A tyrosine on a strand of the target, a DUF4265 domain-containing protein from Neisseria, lay among side chains from several parts of the starting nanobody (VHH). Any effect on binding described here, like every structure, came from computer prediction rather than from an experiment.

Target sequence: MKSKLTVVYYDLESNIAEEILSGNIMPDGNFLIQEIPLFAPNLALNDIVAIEREDKMLFFDHLIKASGNTTINIVVLDHFPKDLLAAIEEHSGKIRKNGENYLSVNFPPKKYNSDLKGILNRYEEANILSYREACLGFS

Starting nanobody: QVQLAESGGGLVQPGGSLRLSCSASGGILGRGLVGWYRQAPGKQRELVASINSYGDGGTNYADSVKGRFTISRDNVEKRVYLEMNNLKPEDTAVYYCNAAKRRTQYWGQGTQVTVSS

In silico complex, binder last:
Amino acid sequence: MKSKLTVVYYDLESNIAEEILSGNIMPDGNFLIQEIPLFAPNLALNDIVAIEREDKMLFFDHLIKASGNTTINIVVLDHFPKDLLAAIEEHSGKIRKNGENYLSVNFPPKKYNSDLKGILNRYEEANILSYREACLGFS
Amino acid sequence: QVQLAESGGGLVQPGGSLRLSCSASGGILGRGLVGWYRQAPGKQRELVASINSYGDGGTNYADSVKGRFTISRDNVEKRVYLEMNNLKPEDTAVYYCNAAKRRTQYWGQGTQVTVSS
């Protein structure tokens, strides 16, 4: 059954924040996340999580089974490099954008590796972008 | 009424260690989102460490304490700890435990940590 999950987390400004993620309630009552998380840390696409119900809302409770996917958050400071886009595609990455200068990238298991980290680090050191390893999957 | 309680603060010399503990009535700290904040005189309160219920032990740290502070959770005792090592004078602050359950936040009264010769 398609539904929405509310995830409460501490944001980078030390505030409590909420993110709403689309997914499905499974037959066992757990929730399958079917949207790339933008802000909530330590969660990835296709994670299976336990929930608590309150009124008509579903709240994240805890991880049941990790998908093994990796979530990388990127803030564009200057421009989004074309060779980075090519590398993301080469590593089977999927991009979810939030506005002009923020994106979250999902990588399947074993696709987020040292080569991709090297590219990200070089652009971060050059102040072209900033990135965060929000959820590290299986390597 | 949920009440959080911090303990373990005190006076310590630079380079020393302290372990803070947070407990709550009702077992709320055994799971969920928990953080340690600190507030130094004249400064805004800042989050220094947090832990959630993810299977990977989802912990996050402020850059100023990374490598020196460790947050952990005891799911049996329903307590959260902050192990503070290699303490510096700039770590002097009141430390507060915060728990967030759904849309409600709970705060402790704070415990003073003073790092001085």
């Amino acid at each position: 059954m398609k539904s929405k999950l509310t995830v409460v987390y501490y944001d980078l400004e030390s505030n409590i924040a909420e993110e709403i993620l689309s997914g499905n309630i499974m037959p066992d009552g757990n929730f399958l996340i079917q949207e790339i998380p933008l802000f909530a840390p330590n969660l990835a696409l296709n994670d299976i999580v336990a929930i608590e119900r309150e009124d008509k809302m579903l709240f994240f409770d805890h991880l049941i089974k990790a998908s093994g996917n990796t979530t990388i958050n990127i803030v564009v400071l200057d421009h989004f490099p074309k060779d980075l886009l090519a590398a993301i595609e080469e590593h089977s990455g999927k991009i979810r954008k939030n506005g002009e200068n923020y994106l979250s990238v999902n990588f399947p298991p074993k696709k987020y590796n040292s080569d991709l980290k090297g590219i990200l680090n070089r652009y971060e050191e050059a102040n072209i972008l900033s990135y965060r390893e929000a959820c590290l999957g299986f390597s | 009424q949920v009440q959080l309680a911090e303990s373990g603060g005190g006076l310590v010399q630079p380079g020393g260690s302290l372990r803070l503990s947070c407990s709550a009535s009702g077992g709320i700290l055994g799971r969920g989102l928990v953080g340690w904040y600190r507030q130094a005189p004249g400064k805004q309160r800042e989050l220094v460490a947090s832990i959630n219920s993810y299977g990977d032990g989802g912990t996050n740290y402020a850059d100023s304490v990374k490598g020196r502070f460790t947050i952990s959770r005891d799911n049996v005792e329903k307590r959260v700890y902050l192990e503070m090592n290699n303490l510096k004078p700039e770590d002097t602050a009141v430390y507060y435990c915060n728990a967030a359950k759904r849309r409600t936040q709970y705060w402790g009264q704070g415990t003073q940590v003073t790092v001085s010769s």

Residues are numbered sequentially along each chain, not by an antibody scheme. The tyrosine was target Y10, contacted by binder L33, G35, Y37, L47, S50 and N98. The binder's CDR2 lay against target N42, L43, F60 and H62, while its CDR3 paired K101, R102 and R103 with the target's acidic E52, E54 and E18. Each step altered the parent sequence, meaning the best design up to that point.

## Step 1: CDR1 and CDR3

With L33N+G35D+R102I+R103E in place, the binder was predicted to underperform the parent sequence by far. No reliable pose emerged. In the parent, binder L33 and G35 sat against target Y10, and the arginines formed salt bridges with target E52, E54 and E18. Placing E103 beside target E18 could cause repulsion, although no single change could be blamed.

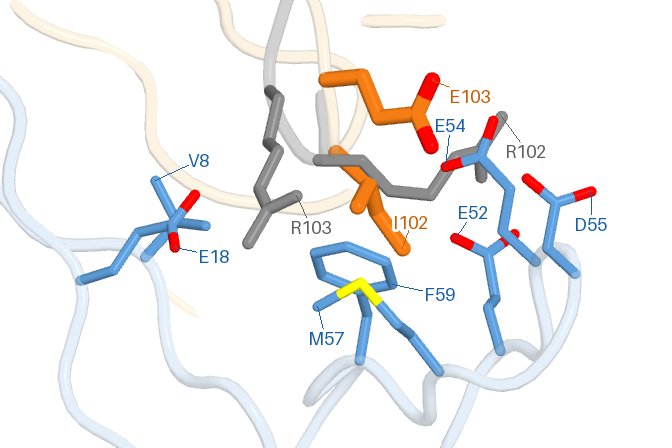
R102I+R103E laid onto the earlier pose near target E18, E52, E54 and F59, with old side chains gray, new ones orange and target residues blue. Only one of the repeated predictions is pictured each time, with dashes for its possible hydrogen bonds; the text counts only contacts that most of the models share.

## Step 2: Proline and glycine

I28P+S53G made predicted binding stronger, and the pair was carried forward. Binder position 28 had no stable target contact before or after. Binder S53 had rested on target H62, whereas G53 only grazed D61 and H62. Meanwhile, binder N52, Y54 and N60 gained packing against target F60, H62 and P41, respectively. Removing a side chain may have let CDR2 settle differently, though the proline could also have contributed.

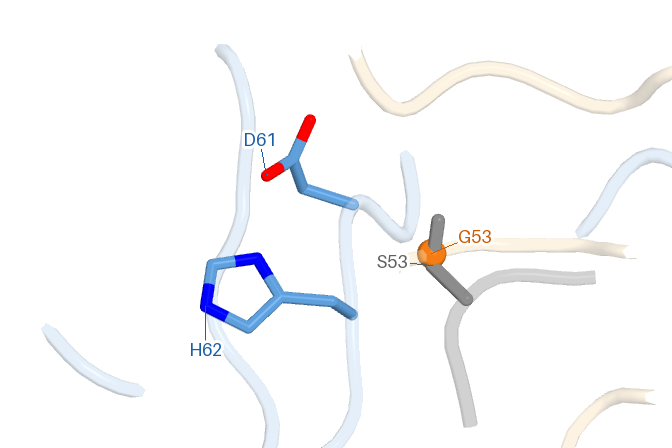
S53G beside target D61 and H62.

## Step 3: Two arginines

The model suggested that R31K+R102N left affinity lower than before, so the parent stayed. Binder K31 kept the salt bridge to target D61 but lacked the arginine's packing. Binder N102 still lay against target E54 and F59, with a hydrogen bond to E54 replacing the salt bridges to E52 and E54. Binder N60 and A100 also lost their packing on target P41 and I16. These small losses may have added up.

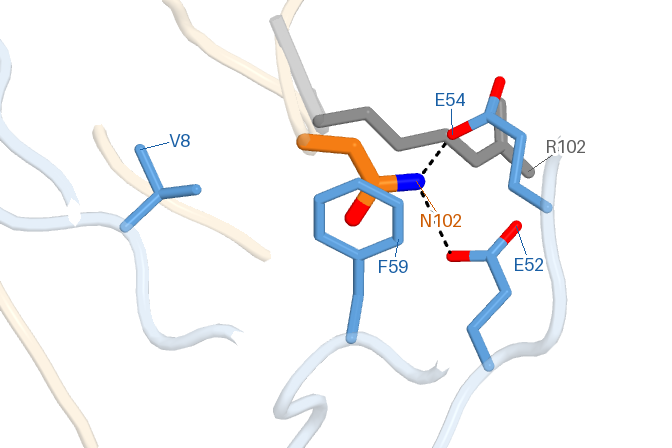
R102N among target E52, E54 and F59.

## Step 4: Larger side chains

With G57T+G58F+R103Y+Q105I introduced, computed affinity fell sharply, and the variant was dropped without a dependable pose. The backbone of binder G57 had hydrogen-bonded to target N42, with G58 nearby, so added bulk may have crowded that loop. Tyrosine also could not reproduce the salt bridge from binder R103 to target E18.

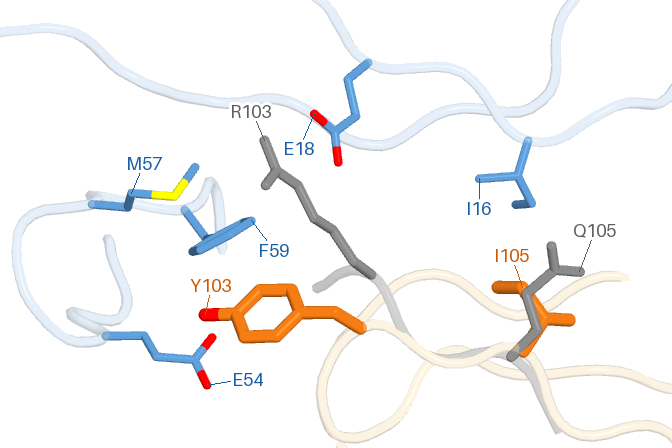
R103Y+Q105I laid onto the earlier pose near target I16, E18, M57 and F59.

## Step 5: Along CDR2

With Y54R+D56E+G58D+T59I, the binder was expected to grip the target far worse, and it was set aside. Binder Y54 had packed against target H62, while the other three positions only brushed target L63 or N42. The model could not place the variant confidently, so the cause remained open.

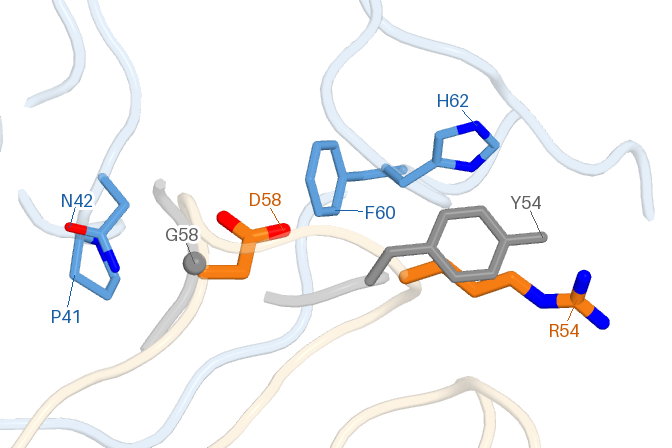
Y54R+G58D near target P41, N42, F60 and H62.

## Step 6: CDR1 and CDR2

Relative to the parent sequence, L29T+R31K+Y54G+G57S seemed in the model to strongly favor complex formation, and this variant became the parent. Binder T29, like the leucine, made no lasting contact. Binder K31 packed on target H62 instead of pairing with D61, G54 gave up the tyrosine's packing on H62, and S57 lost the glycine's bond to target N42.

In exchange, binder G53 and G55 formed backbone-to-backbone hydrogen bonds with target L63 and N42, and binder N52 bonded to the backbone of target P41. A plausible reading is that shedding the large ring let the CDR2 main chain approach the target, though Y54G was never tested alone.

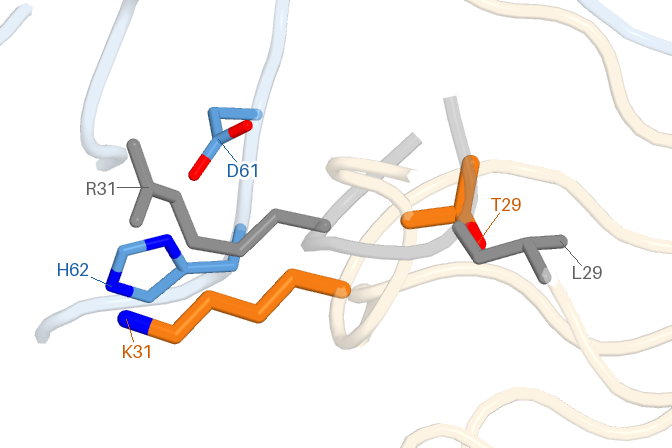
R31K+L29T, shown with target D61 and H62.

## Step 7: Positions 55 and 102

With G55N+R102Y in place, the binder underperformed the parent in the prediction and was not kept. Binder Y102 preserved the packing on target E54 and F59 and hydrogen-bonded to E52, but formed no salt bridge. Binder N55 lost the backbone bond to target N42, and the bond from binder G53 to target L63 went too. Glycine adopts backbone angles that most residues find costly, which this loop may have needed.

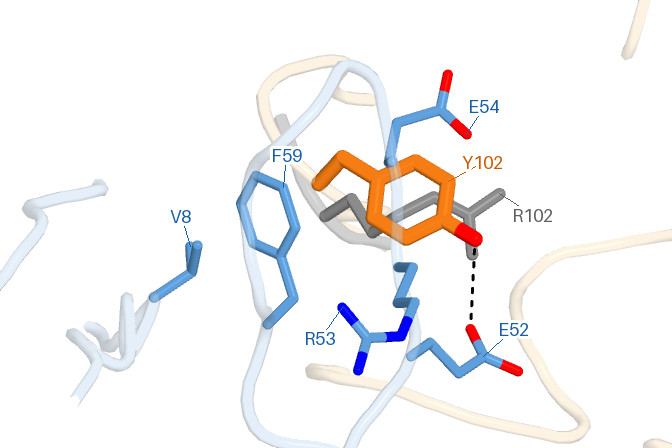
R102Y among target E52, E54 and F59.

## Step 8: Around the target tyrosine

L33I+S50A+G54A+T59Y made modelled binding weaker, leaving the parent unchanged. Binder I33 and A50 kept their predecessors' contacts. Binder A54 gained packing on target N42 and L43, and Y59 reached target Y10 and P41. However, the backbone bond from binder G55 to target N42 disappeared, as did the packing of binder N60 on P41. The new contacts apparently did not compensate.

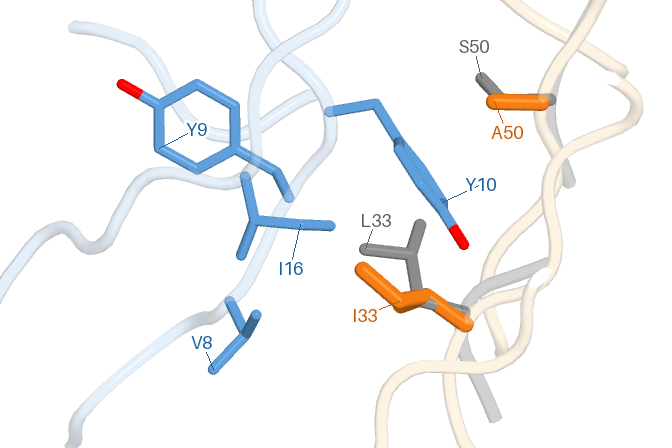
L33I+S50A beside target V8, Y9 and Y10.

## Step 9: Three glycines and a glutamine

The model suggested that G53A+G55V+G58E+Q105S left affinity far lower than before, and the variant was discarded with no trustworthy pose. Binder G53 and G55 had supplied the backbone bonds to target L63 and N42, where side chains might have disturbed the fit. Serine also offered less reach than binder Q105, which had rested on target I16.

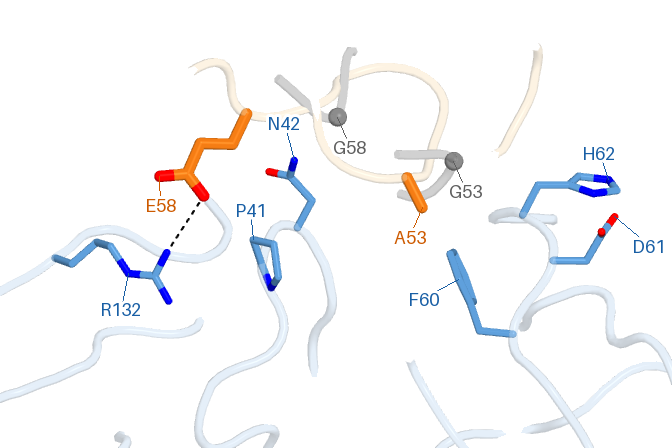
G53A+G58E near target N42, F60, D61 and H62.

## Step 10: All three CDRs

With V34D+G35I+G58N+K101R introduced, predicted affinity fell steeply, so the parent was retained. The variant's position on the target was uncertain. The backbone of binder G35 had bonded to target Y10, and a branched isoleucine there, next to a newly charged D34, may have distorted the site. The changes at 58 and 101 could have contributed as well.

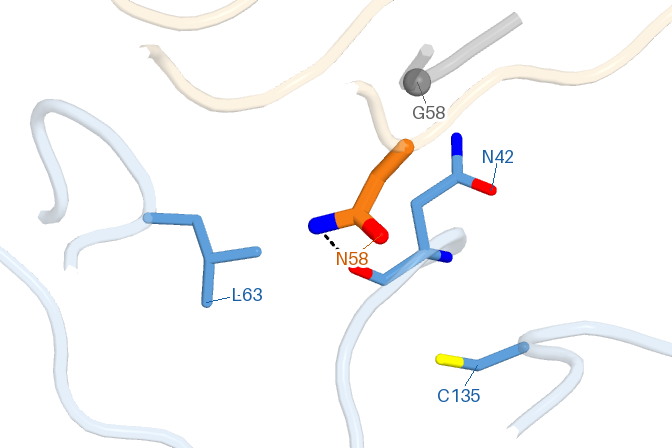
G58N near target N42, L63 and C135.

## Step 11: CDR2 and CDR3

With G53A+G55R+R102L+R103E, the binder was predicted to grip the target much worse and was rejected. No credible pose was found. The changes replaced the glycines bonded to target L63 and N42 and removed the positive charges facing target E52, E54 and E18. Either could have mattered.

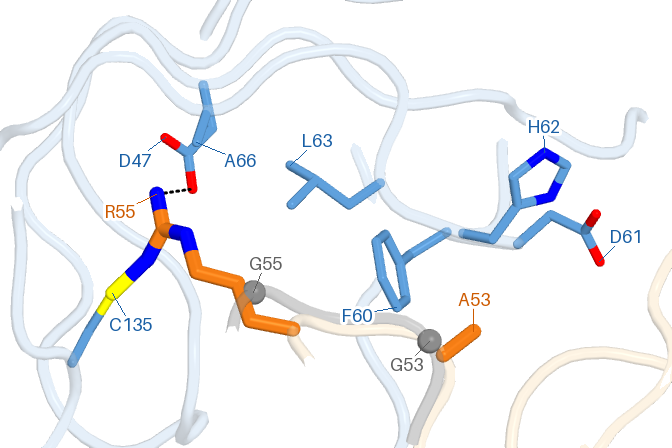
G55R+G53A near target D61, H62, L63 and C135.

## Step 12: Positions 31, 34, 50 and 58

Relative to the parent sequence, K31S+V34M+S50A+G58D seemed to strongly disfavor complex formation in the model, and it went no further. Binder S31 lost the packing on target H62, M34 had no stable contact, A50 still touched target Y10, and D58 gained a hydrogen bond to target N42. The pose shifted, breaking the bonds from binder G35 to target Y10 and from binder Y37 to target S14. Those losses may have outweighed the new contacts.

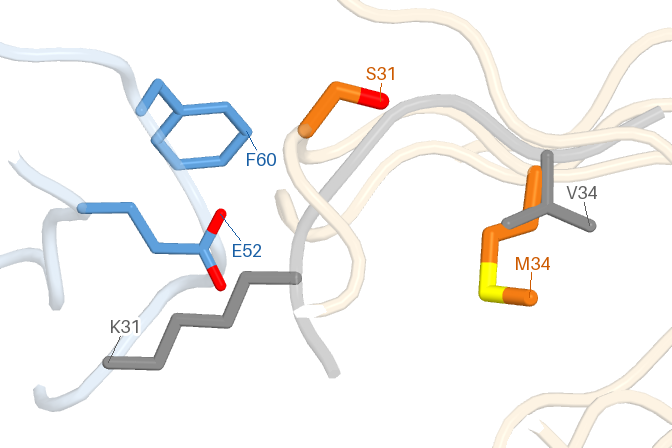
K31S+V34M with target E52 and F60, the old binder laid onto the new pose.

## Step 13: Positions 33 and 58

With L33N+G58L in place, the binder was computed to fall far short of the parent, which stayed. Binder L33 had covered target V8, Y9 and Y10, whereas the polar N33 packed only on Y10 and bonded to the V8 backbone. Binder L58 gained packing on target P41, N42 and A134, but binder G53 and G55 lost their backbone bonds. Both poorer hydrophobic cover and a displaced CDR2 were plausible causes.

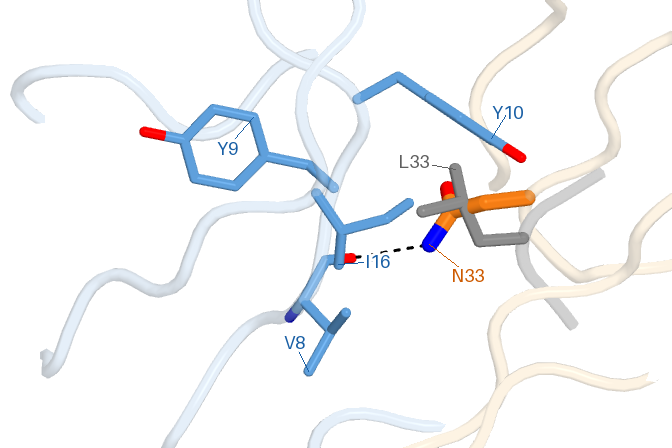
L33N beside target V8, Y9 and Y10.

## Step 14: Serine and arginine

G58S+K101R made predicted binding much weaker, and neither change was kept. Locally, little differed: binder S58 still skimmed target N42, and R101 kept the salt bridge to target E52. Elsewhere, binder G53 and N52 lost their bonds to the backbone of target L63 and P41, and binder K31 moved from target H62 to E52. The contacts did not fully explain so large a drop.

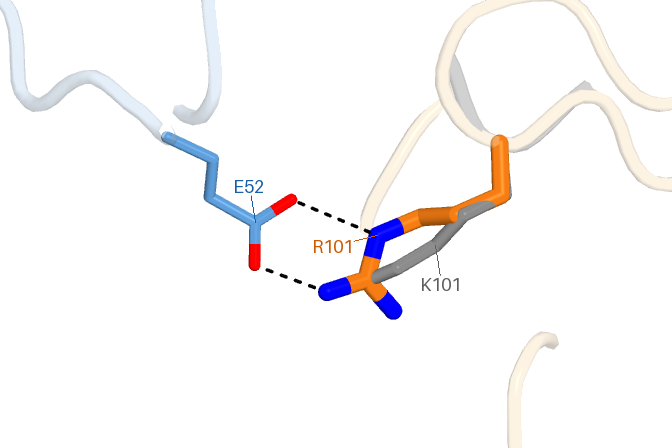
K101R beside target E52.

## Step 15: Neighbors in CDR3

The model suggested that K101H+R102N left affinity higher than before, and this variant became the parent. Binder H101 replaced a salt bridge to target E52 with a hydrogen bond and packing. Binder N102 hydrogen-bonded to target E54 and still packed on E54 and F59. Binder K31 left target H62 to form a salt bridge with E52, perhaps replacing the lost charge pairing. R102N had been part of a predicted loss in step 3, so its value may have depended on the surrounding sequence.

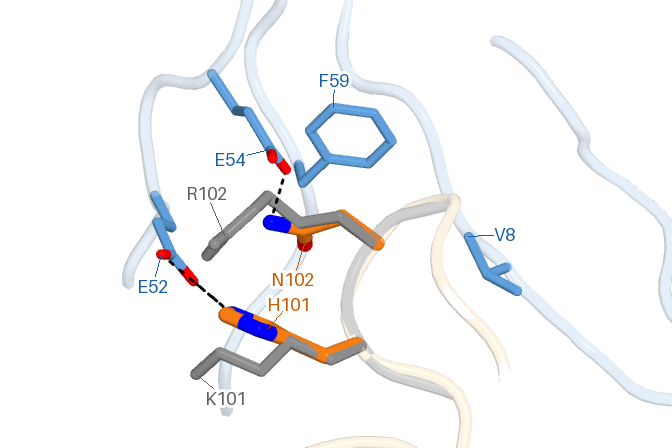
R102N+K101H among target E52, E54 and F59.

## Step 16: Positions 52 and 103

With N52G+R103Q introduced, expected affinity fell a long way, and the parent was kept. Binder Q103 still lay on target M57 and F59, but offered E18 only a neutral hydrogen bond. Binder G52 lost the asparagine's hydrogen bond and packing with target N42, and binder G53 and G55 lost backbone bonds too. The asparagine may have helped hold CDR2 in position.

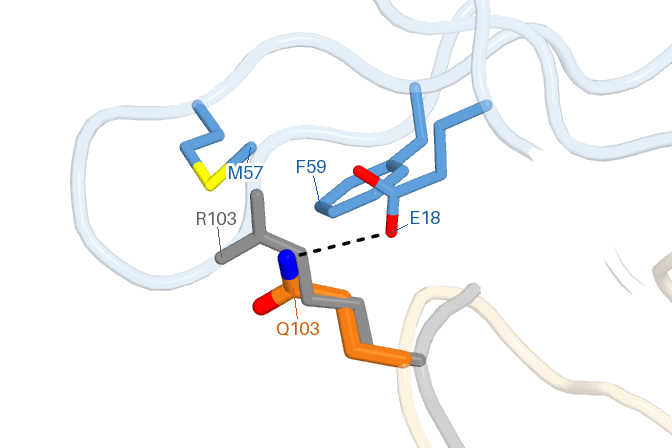
R103Q among target E18, M57 and F59.

## Step 17: Neighbors in CDR2

With N52G+G53F, the modelled binder gripped the target far worse and was not adopted. Binder G52 had no stable contact, and F53 merely grazed target D61 instead of bonding to the L63 backbone. Binder G55 and N60 lost contacts with target N42 and P41, and binder K31 lost its salt bridge to target E52. The ring apparently found no pocket to repay these losses.

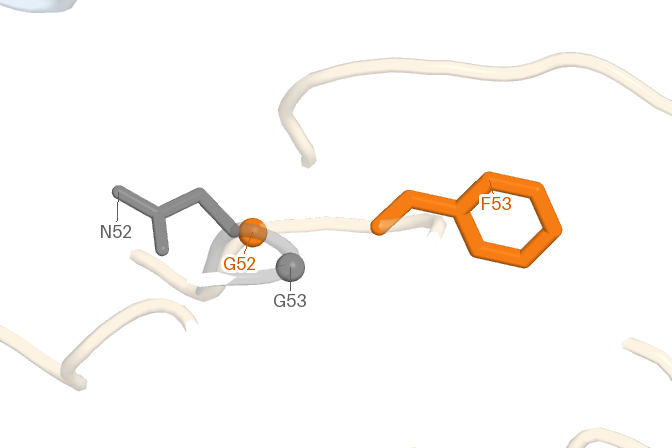
G53F+N52G, with the old binder laid onto the new pose and no target residue close enough to be drawn.

## What the predictions favor

The best design came from step 15 and carried I28P+L29T+R31K+S53G+Y54G+G57S+K101H+R102N. It was predicted to bind far better than the starting nanobody, with a confidently modelled interface.

Final sequence: QVQLAESGGGLVQPGGSLRLSCSASGGPTGKGLVGWYRQAPGKQRELVASINGGGDSGTNYADSVKGRFTISRDNVEKRVYLEMNNLKPEDTAVYYCNAAHNRTQYWGQGTQVTVSS

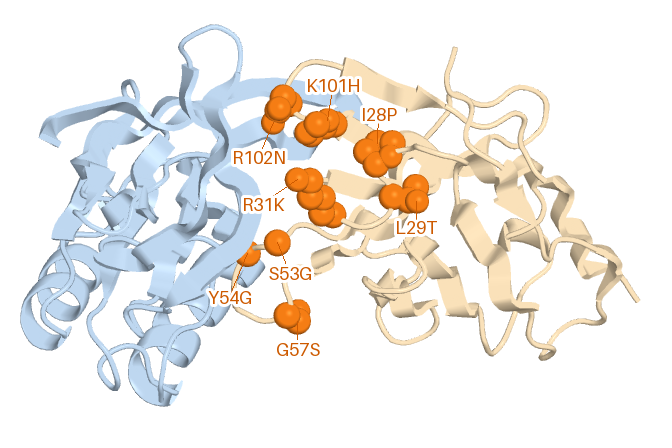
The final complex, with the target pale blue, the binder pale orange and side chains that differ from the start as orange spheres.

Around target Y10 and S14, the predictions favored keeping the original binder residues: hydrophobic L33 over V8, Y9 and Y10, small G35, and Y37, L47, S50 and N98 for packing and hydrogen bonds.

Along target P41, N42 and L63, they favored a glycine-rich CDR2. Binder G53, G54 and G55 appeared to let the main chain bond directly to the target, supported by polar N52, D56 and N60. Every variant that replaced binder G58 was predicted to bind far worse, although that change never came alone.

At the acidic patch, the best design paired binder K31 with target E52 and D61, and placed polar H101 and N102 against E52 and E54. Binder R103 supplied both a charge for target E18 and a long side chain to lie on M57 and F59, while binder Q105 covered target I16.

Since changes always came in groups, the cautions are inferences. The predictions argued against removing or reversing the charge at binder position 103, making position 33 polar, deleting the N52 side chain, or adding side chains to the CDR2 glycines at 53 to 55 and 58, even when these brought new contacts.